# Fitting a minibinder to a fungal chromo domain protein

A site that mixes small nonpolar side chains with long charged ones poses a chemical problem: a binder must cover the greasy surface without cutting polar groups off from water or a partner. Here that site belonged to a chromo domain-containing protein from *Rhizoctonia solani*, and the binder was a 92-residue minibinder. All structures and binding changes were computed by a model, not measured.

Target sequence: MGEEEYKVEQIIDAKQQQGKWFYLIKWKGYGPEDNSWEPEELLEHSQEEIKRFNQTRLKKACDSAKSL

Starting binder: GKSIDEVLDFVERQARRFLKAVGGKNPIFAEFLKIVISKTQKKKKEKDRRKKLRFLKNLRDILSDLLGTPIPNYNEFKRFVKELEEHIKELE

The two are predicted to dock like this:
């Protein structure tokens, strides 16, 4: 369990490099200039943020596909 | 190379394969795949080759955006997108 001083506000983006996932993080209490790419191991305690990110991206894809 | 209708068949076949593999693990991704299948089946009835090609290009763009998302069977999905891009280039 991580300390409160490293709280994730939002996951902005994700990428896979060499089989490993990295996430672009907006940190709670910091501006967007402090966004950083972090490995998935840092986010084991942020599963709800990951779920929200995935769902948002998939919902957008559904909306786009409905317009095909 | 493949005809445009063979590429549409390929897309439907791949989407059905991913839908079967997803099971109940990701309902929204399953919904996305069902939409793709339905739209592809409808586009197979289209007579205008340019409209079919535009559909494939728009679909490729949507699928490519999902490569920035940790979806089930990611590596196989990435391979599917790459193959679709190659087929589209051959059709242009």
């Amino acid at each position: 369990m991580g300390e409160e001083e490293y709280k994730v506000e939002q996951i902005i983006d994700a990428k896979q490099q060499q089989g490993k996932w990295f996430y672009l993080i907006k940190w709670k209490g910091y501006g967007p200039e402090d966004n950083s790419w972090e490995p998935e191991e840092l986010l084991e305690h942020s599963q709800e943020e990951i779920k929200r990110f995935n769902q948002t991206r998939l919902k957008k894809a559904c909306d786009s596909a409905k317009s095909l | 190379g493949k005809s445009i209708d063979e590429v549409l068949d390929f897309v439907e076949r791949q989407a059905r394969r991913f839908l079967k593999a997803v099971g109940g693990k990701n309902p929204i991704f399953a919904e996305f795949l069902k939409i793709v299948i339905s739209k592809t089946q409808k586009k197979k009835k289209e007579k205008d080759r340019r409209k079919k090609l535009r559909f494939l290009k728009n679909l490729r763009d949507i699928l490519s955006d999902l490569l920035g998302t940790p979806i089930p069977n990611y590596n196989e999905f990435k391979r599917f997108v790459k193959e679709l891009e190659e087929h589209i280039k051959e059709l242009e």

In the starting model, binder helices 2 and 3 lay along the target's C-terminal helix, reaching its terminal Leu68. The following loop and helix 4 met a strand patch around target Gln16 and Trp21. Each step edited the running best, initially this design; edits always name binder residues.

## The C-terminal helix

Step 1, Phe32→Gln + Ile35→Phe + Leu59→Ala + Leu66→Phe, had a strongly negative predicted effect. The original side chains had covered target Ala61, Cys62, Ala65, Lys66 and Leu68. The variant could not be placed reliably, so a disrupted nonpolar fit is only an inference.

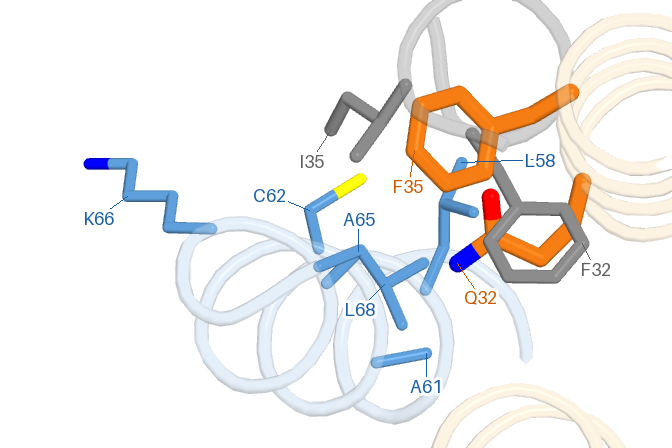
Phe32→Gln + Ile35→Phe near target Ala61, Cys62 and Ala65, with old side chains gray, new ones orange and target residues blue. Each close-up shows one of several predicted models, with close polar atoms joined by dashes; the description keeps to bonds found in a majority of the models.

For step 2, Ile62→Tyr + Leu66→Trp + Leu67→Met + Tyr74→Gln, the prediction was also sharply negative. Binder Tyr62 gained hydrogen bonds to target Ser64 and Ser67, but helix 2 lost contacts with target Leu58, Ala61 and Cys62, and binder Gln74 scarcely reached the strands. The larger rings may have wedged helix 2 away.

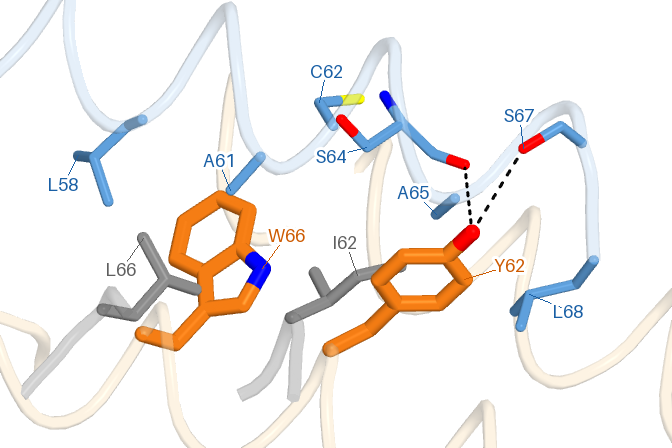
Ile62→Tyr + Leu66→Trp beside target Leu58, Ala61, Ser64 and Ser67.

## The strand patch and the binder's loop

Step 3, Glu31→Ile + Tyr74→Phe + Asn75→Ser, was neutral in its predicted effect. Binder position 31 lost its salt bridge to target Lys66, while Phe74 still rested against target Gln16 and Trp21. Neither the bridge nor the tyrosine hydroxyl appeared essential.

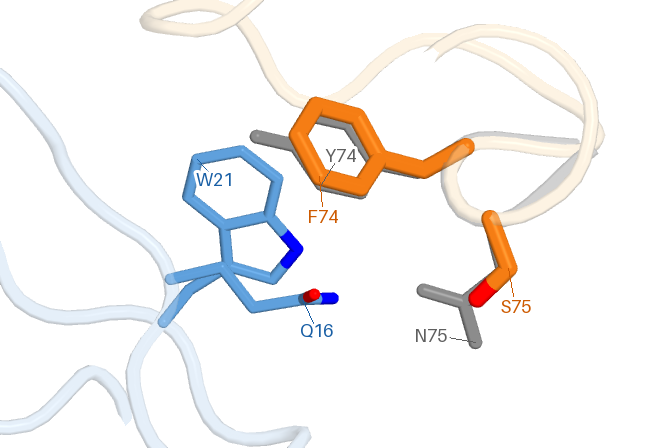
Tyr74→Phe + Asn75→Ser with target Gln16 and Trp21.

Ile28→Lys + Gly68→Gln + Thr69→Val + Tyr74→Trp left predicted binding about unchanged in step 4, so the starting design remained the running best. The valine reached beyond target Asn54 to Arg57 and Leu58, but the glutamine lost glycine's backbone hydrogen bond to target Arg57. Gain and loss may have cancelled.

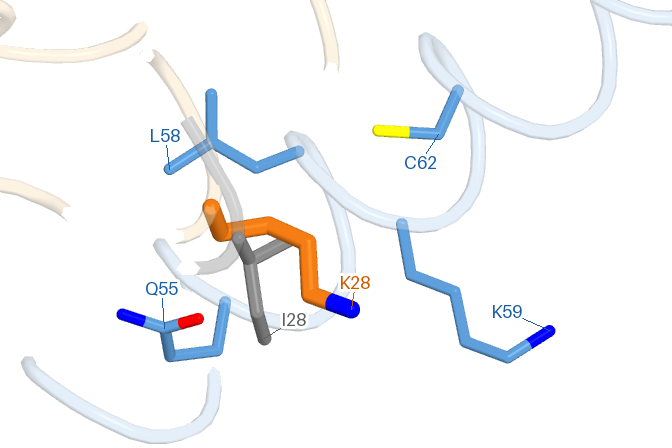
Ile28→Lys among target Gln55, Leu58 and Cys62.

Step 5 combined Gly68→Ser + Thr69→Val + Tyr74→Leu, and its positive predicted effect made it the running best. The valine again met target Arg57 and Leu58, but now binder Ser68 hydrogen-bonded to that arginine, as did binder Asp65 through a backbone bond. The leucine kept only target Trp21, while binder Lys78 bonded to target Gln16. Adding nonpolar contact while giving the arginine polar partners plausibly helped.

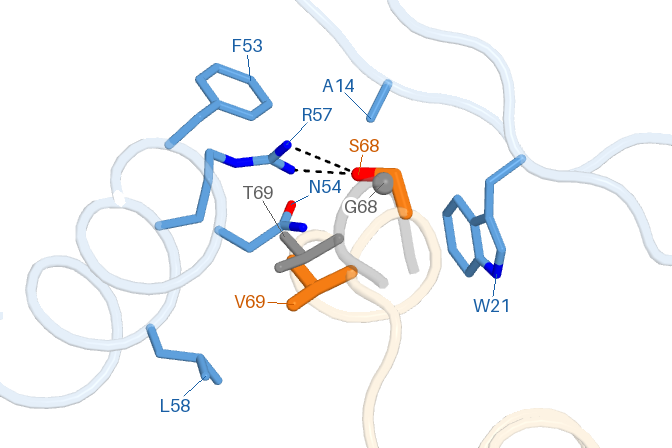
Gly68→Ser + Thr69→Val facing target Asn54, Arg57 and Leu58.

A large negative predicted effect followed Asn58→Gln + Leu67→Met + Pro70→Val in step 6. The glutamine gained contact with target Leu68, and the new valine kept target Trp21 but not Asn54. These modest shifts hardly explain the drop; losing proline's rigidity may have mattered.

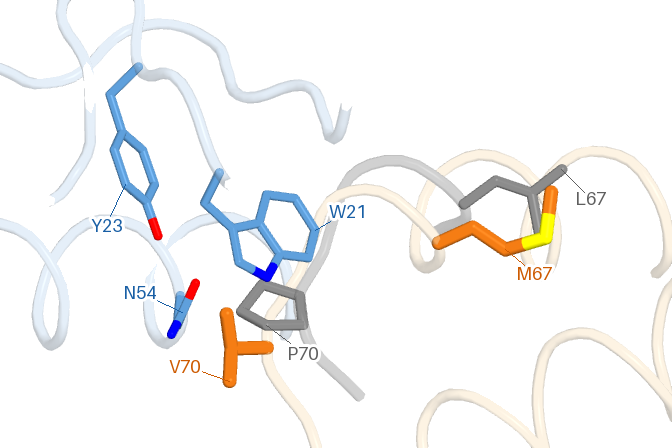
Leu67→Met + Pro70→Val near target Trp21, Tyr23 and Asn54.

Step 7, Lys39→Met + Leu59→Met + Val69→Trp + Pro70→Trp, came out strongly negative in the model. Both tryptophans found the target helix, but binder positions 70 and 74 left target Trp21. Hydrogen bonds to target Arg57 and the target's terminal backbone also vanished. So much bulk probably displaced the loop.

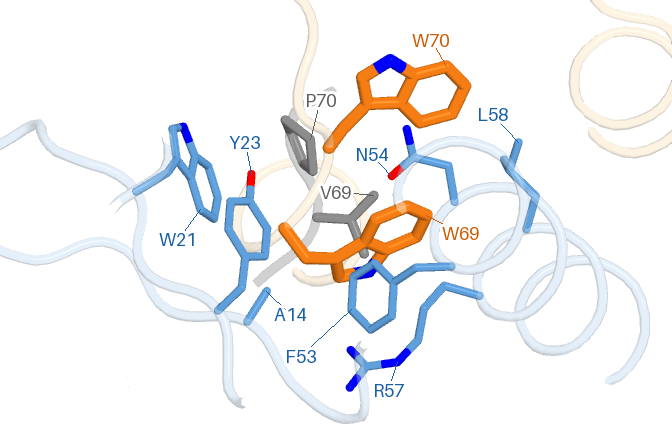
Val69→Trp + Pro70→Trp with target Trp21, Phe53, Arg57 and Leu58.

## The helix face and its polar edges

In step 8, Phe32→Leu + Asn58→Lys + Asp65→Gln + Ile71→Phe, the computed effect was markedly negative. Leucine fell short of target Ala65, which phenylalanine had reached. Binder position 65 lost its bond to target Arg57, and binder Val69 shifted from target Leu58 to Asn54. Any of these could have contributed.

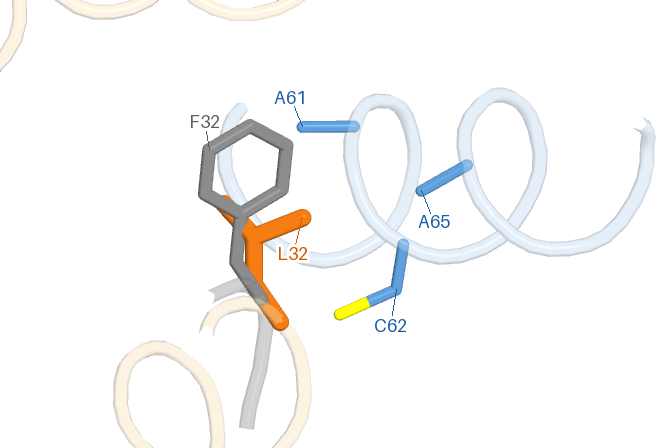
Phe32→Leu over target Ala61, Cys62 and Ala65.

Step 9, Ile28→Leu + Glu31→Arg + Pro70→Lys + Leu74→Tyr, had a positive predicted effect and became the running best. The lysine stayed against target Trp21 and formed a salt bridge with target Glu40, a pairing suited to its hydrocarbon stem and charged tip. The restored tyrosine regained target Gln16, whose hydrogen bond passed from binder Lys78 to Asn75. These gains apparently outweighed losing the bridge to target Lys66, the contact with target Lys59 and binder Asp65's bond to target Arg57.

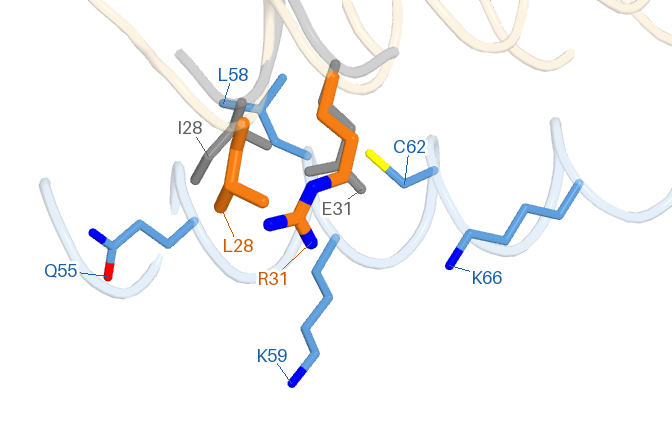
Ile28→Leu + Glu31→Arg along target Gln55, Leu58, Cys62 and Lys66.

The prediction was negative for step 10, Asp9→Glu + Leu28→Ile + Val69→Thr + Lys70→Pro. Proline gave up the salt bridge to target Glu40, and threonine retained only target Arg57. Binder Ser68 and Asn75 lost their hydrogen bonds too, suggesting that the contacts around the loop depended on one another. Binder position 9 stayed outside the interface.

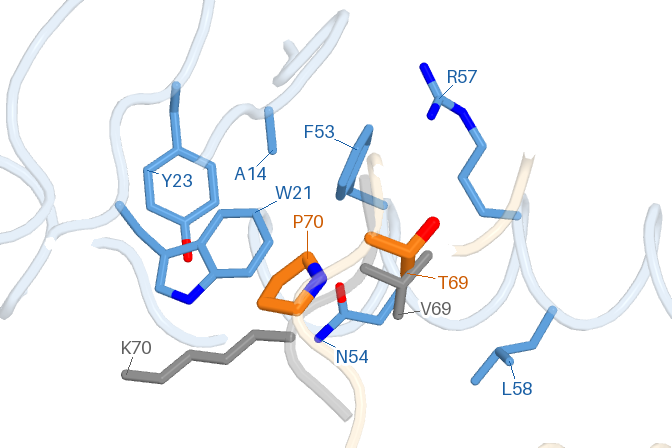
Val69→Thr + Lys70→Pro beside target Trp21, Tyr23, Asn54 and Arg57.

Lys39→Met + Leu66→Val + Lys70→Met gave step 11 a negative computed effect. The methionines preserved contact with target Leu68 and Trp21 but could not reproduce the lysines' hydrogen bonds or salt bridge. The shorter valine merely grazed target Leu58 and Ala61, perhaps leaving a gap.

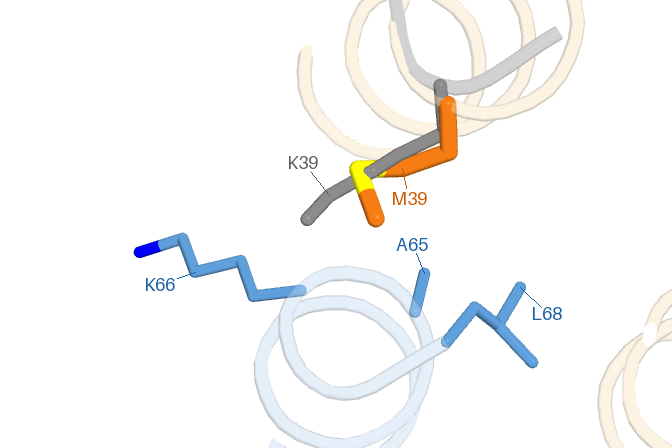
Lys39→Met near target Ala65, Lys66 and Leu68.

Step 12, Arg31→Val + Phe32→Met + Val69→Asn, was likewise negative in the model. Methionine missed target Ala65. Asparagine hydrogen-bonded to target Asn54 but let go of target Leu58, while binder Ser68 and Asn75 lost their bonds. The new polar contact seemed poor compensation.

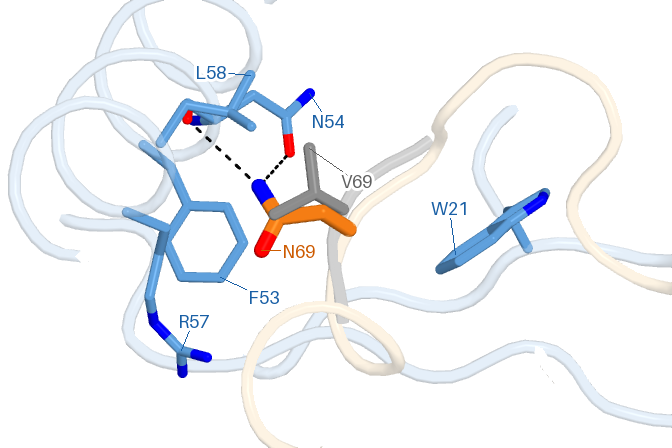
Val69→Asn facing target Asn54, Arg57 and Leu58.

## The target's tail

With Phe55→Lys + Leu59→Lys + Ile62→Trp, step 13 produced a negative predicted effect. Neither lysine maintained its predecessor's contact with target Leu68, and the tryptophan traded target Ala61 and Ser64 for Ala65. Stripping nonpolar cover from the terminal leucine was a likely cost.

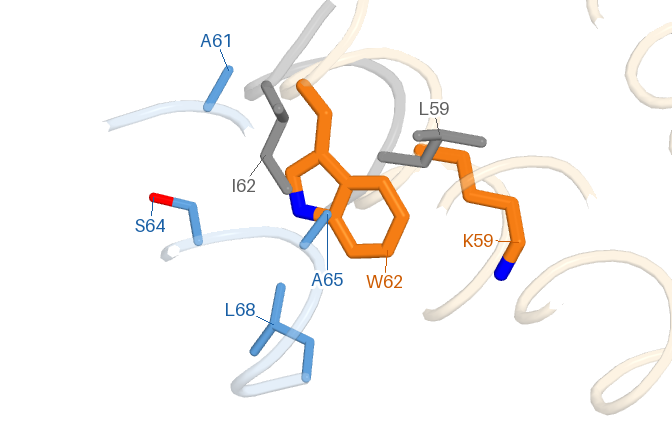
Leu59→Lys + Ile62→Trp around target Ala61, Ala65 and Leu68.

Step 14, Ile4→Val + Arg17→Ile + Lys39→Glu, made no appreciable predicted difference and was not carried forward. The helix 1 edits lay outside the interface. Glutamate only brushed the target's tail, forfeiting lysine's hydrogen bonds to the backbone of target Lys66 and Leu68, and binder Asn75 released target Gln16. Those bonds therefore looked dispensable, which points to other edits as the trouble in steps 7 and 11.

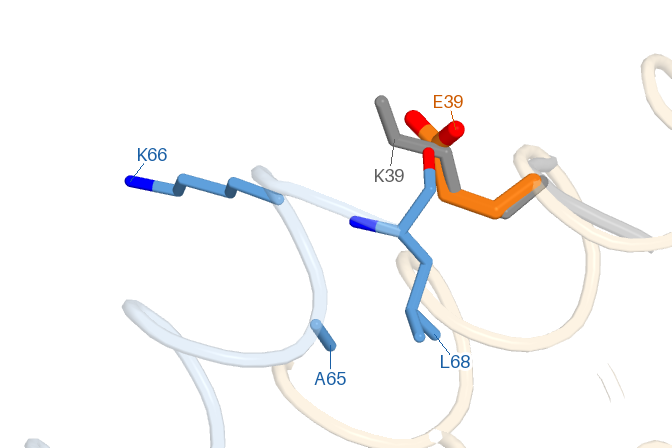
Lys39→Glu beside target Ala65, Lys66 and Leu68.

## The nonpolar center

The modelled effect of step 15, Phe32→Tyr + Val69→Leu + Tyr74→Met, was strongly negative. Tyrosine and leucine retained their predecessors' partners, but methionine lost target Gln16 and binder Ile62 lost target Ala61. The contacts do not clearly explain so large a fall, though burying the new hydroxyl could have been costly.

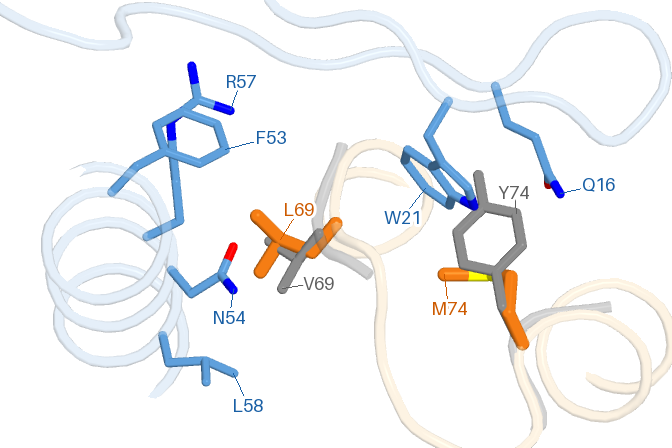
Val69→Leu + Tyr74→Met with target Gln16, Trp21, Phe53 and Arg57.

Step 16 introduced Phe29→Val + Leu66→Phe + Tyr74→Arg, with another large negative predicted effect. Contacts with target Leu58, Ala61 and Trp21 persisted, and arginine replaced binder Asn75 in bonding to target Gln16. These contacts leave the result unexplained; the same neighbors may simply have fitted less well.

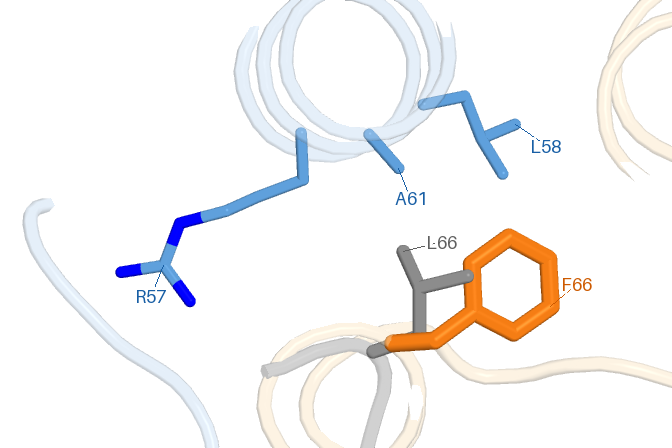
Leu66→Phe near target Arg57, Leu58 and Ala61.

For Phe29→Val + Phe32→Arg + Lys70→Glu, step 17, the prediction was heavily negative, and no trustworthy arrangement of the complex emerged. In the earlier geometry, arginine would have brought charge against target Ala61, Cys62 and Ala65, while glutamate would have faced the like charge of target Glu40. Both were plausible penalties.

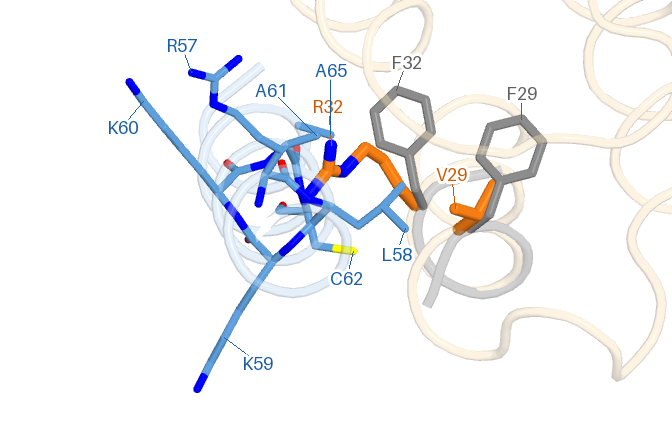
Phe29→Val + Phe32→Arg laid onto the earlier design's pose, near target Leu58, Ala61, Cys62 and Ala65.

## The whole interface

The overall best was the design from step 9, whose predicted effect relative to the start was strongly positive. It carried Ile28→Leu + Glu31→Arg + Gly68→Ser + Thr69→Val + Pro70→Lys, and its interface was modelled with confidence.

Final binder: GKSIDEVLDFVERQARRFLKAVGGKNPLFARFLKIVISKTQKKKKEKDRRKKLRFLKNLRDILSDLLSVKIPNYNEFKRFVKELEEHIKELE

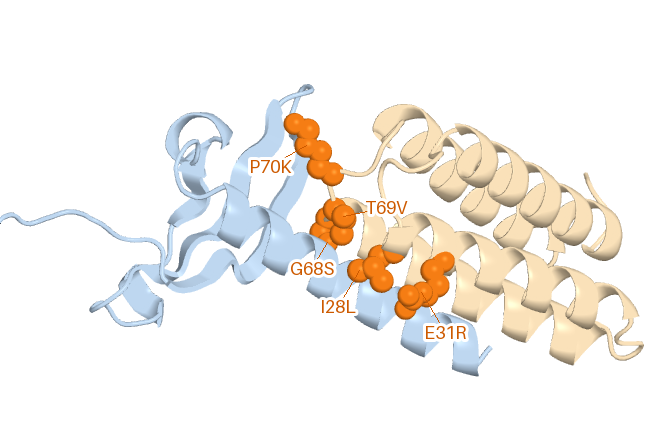
The final complex, with the target pale blue, the binder pale orange and side chains that differ from the start as orange spheres.

Because edits always came in groups, preferences at single positions remain inferences. The predictions favored a closely fitted nonpolar face against the target's helix and tail: binder Phe29, Phe32, Ile35, Phe55, Leu59, Ile62 and Leu66. Every step that replaced any of these fared worse.

Around the binder's loop, they favored a small hydrogen-bonding serine at 68 for target Arg57, a compact valine at 69 for target Arg57 and Leu58, and a lysine at 70 spanning target Trp21 and Glu40. An aromatic ring at binder position 74 suited target Gln16 and Trp21, although leucine was also tolerated. Binder positions 28, 31 and 39 were more forgiving.

The changes to avoid, on these predictions, were charged or polar groups in the nonpolar face, shorter side chains there, and bulky rings at binder positions 62, 66, 69 and 70, even when they brought new contacts.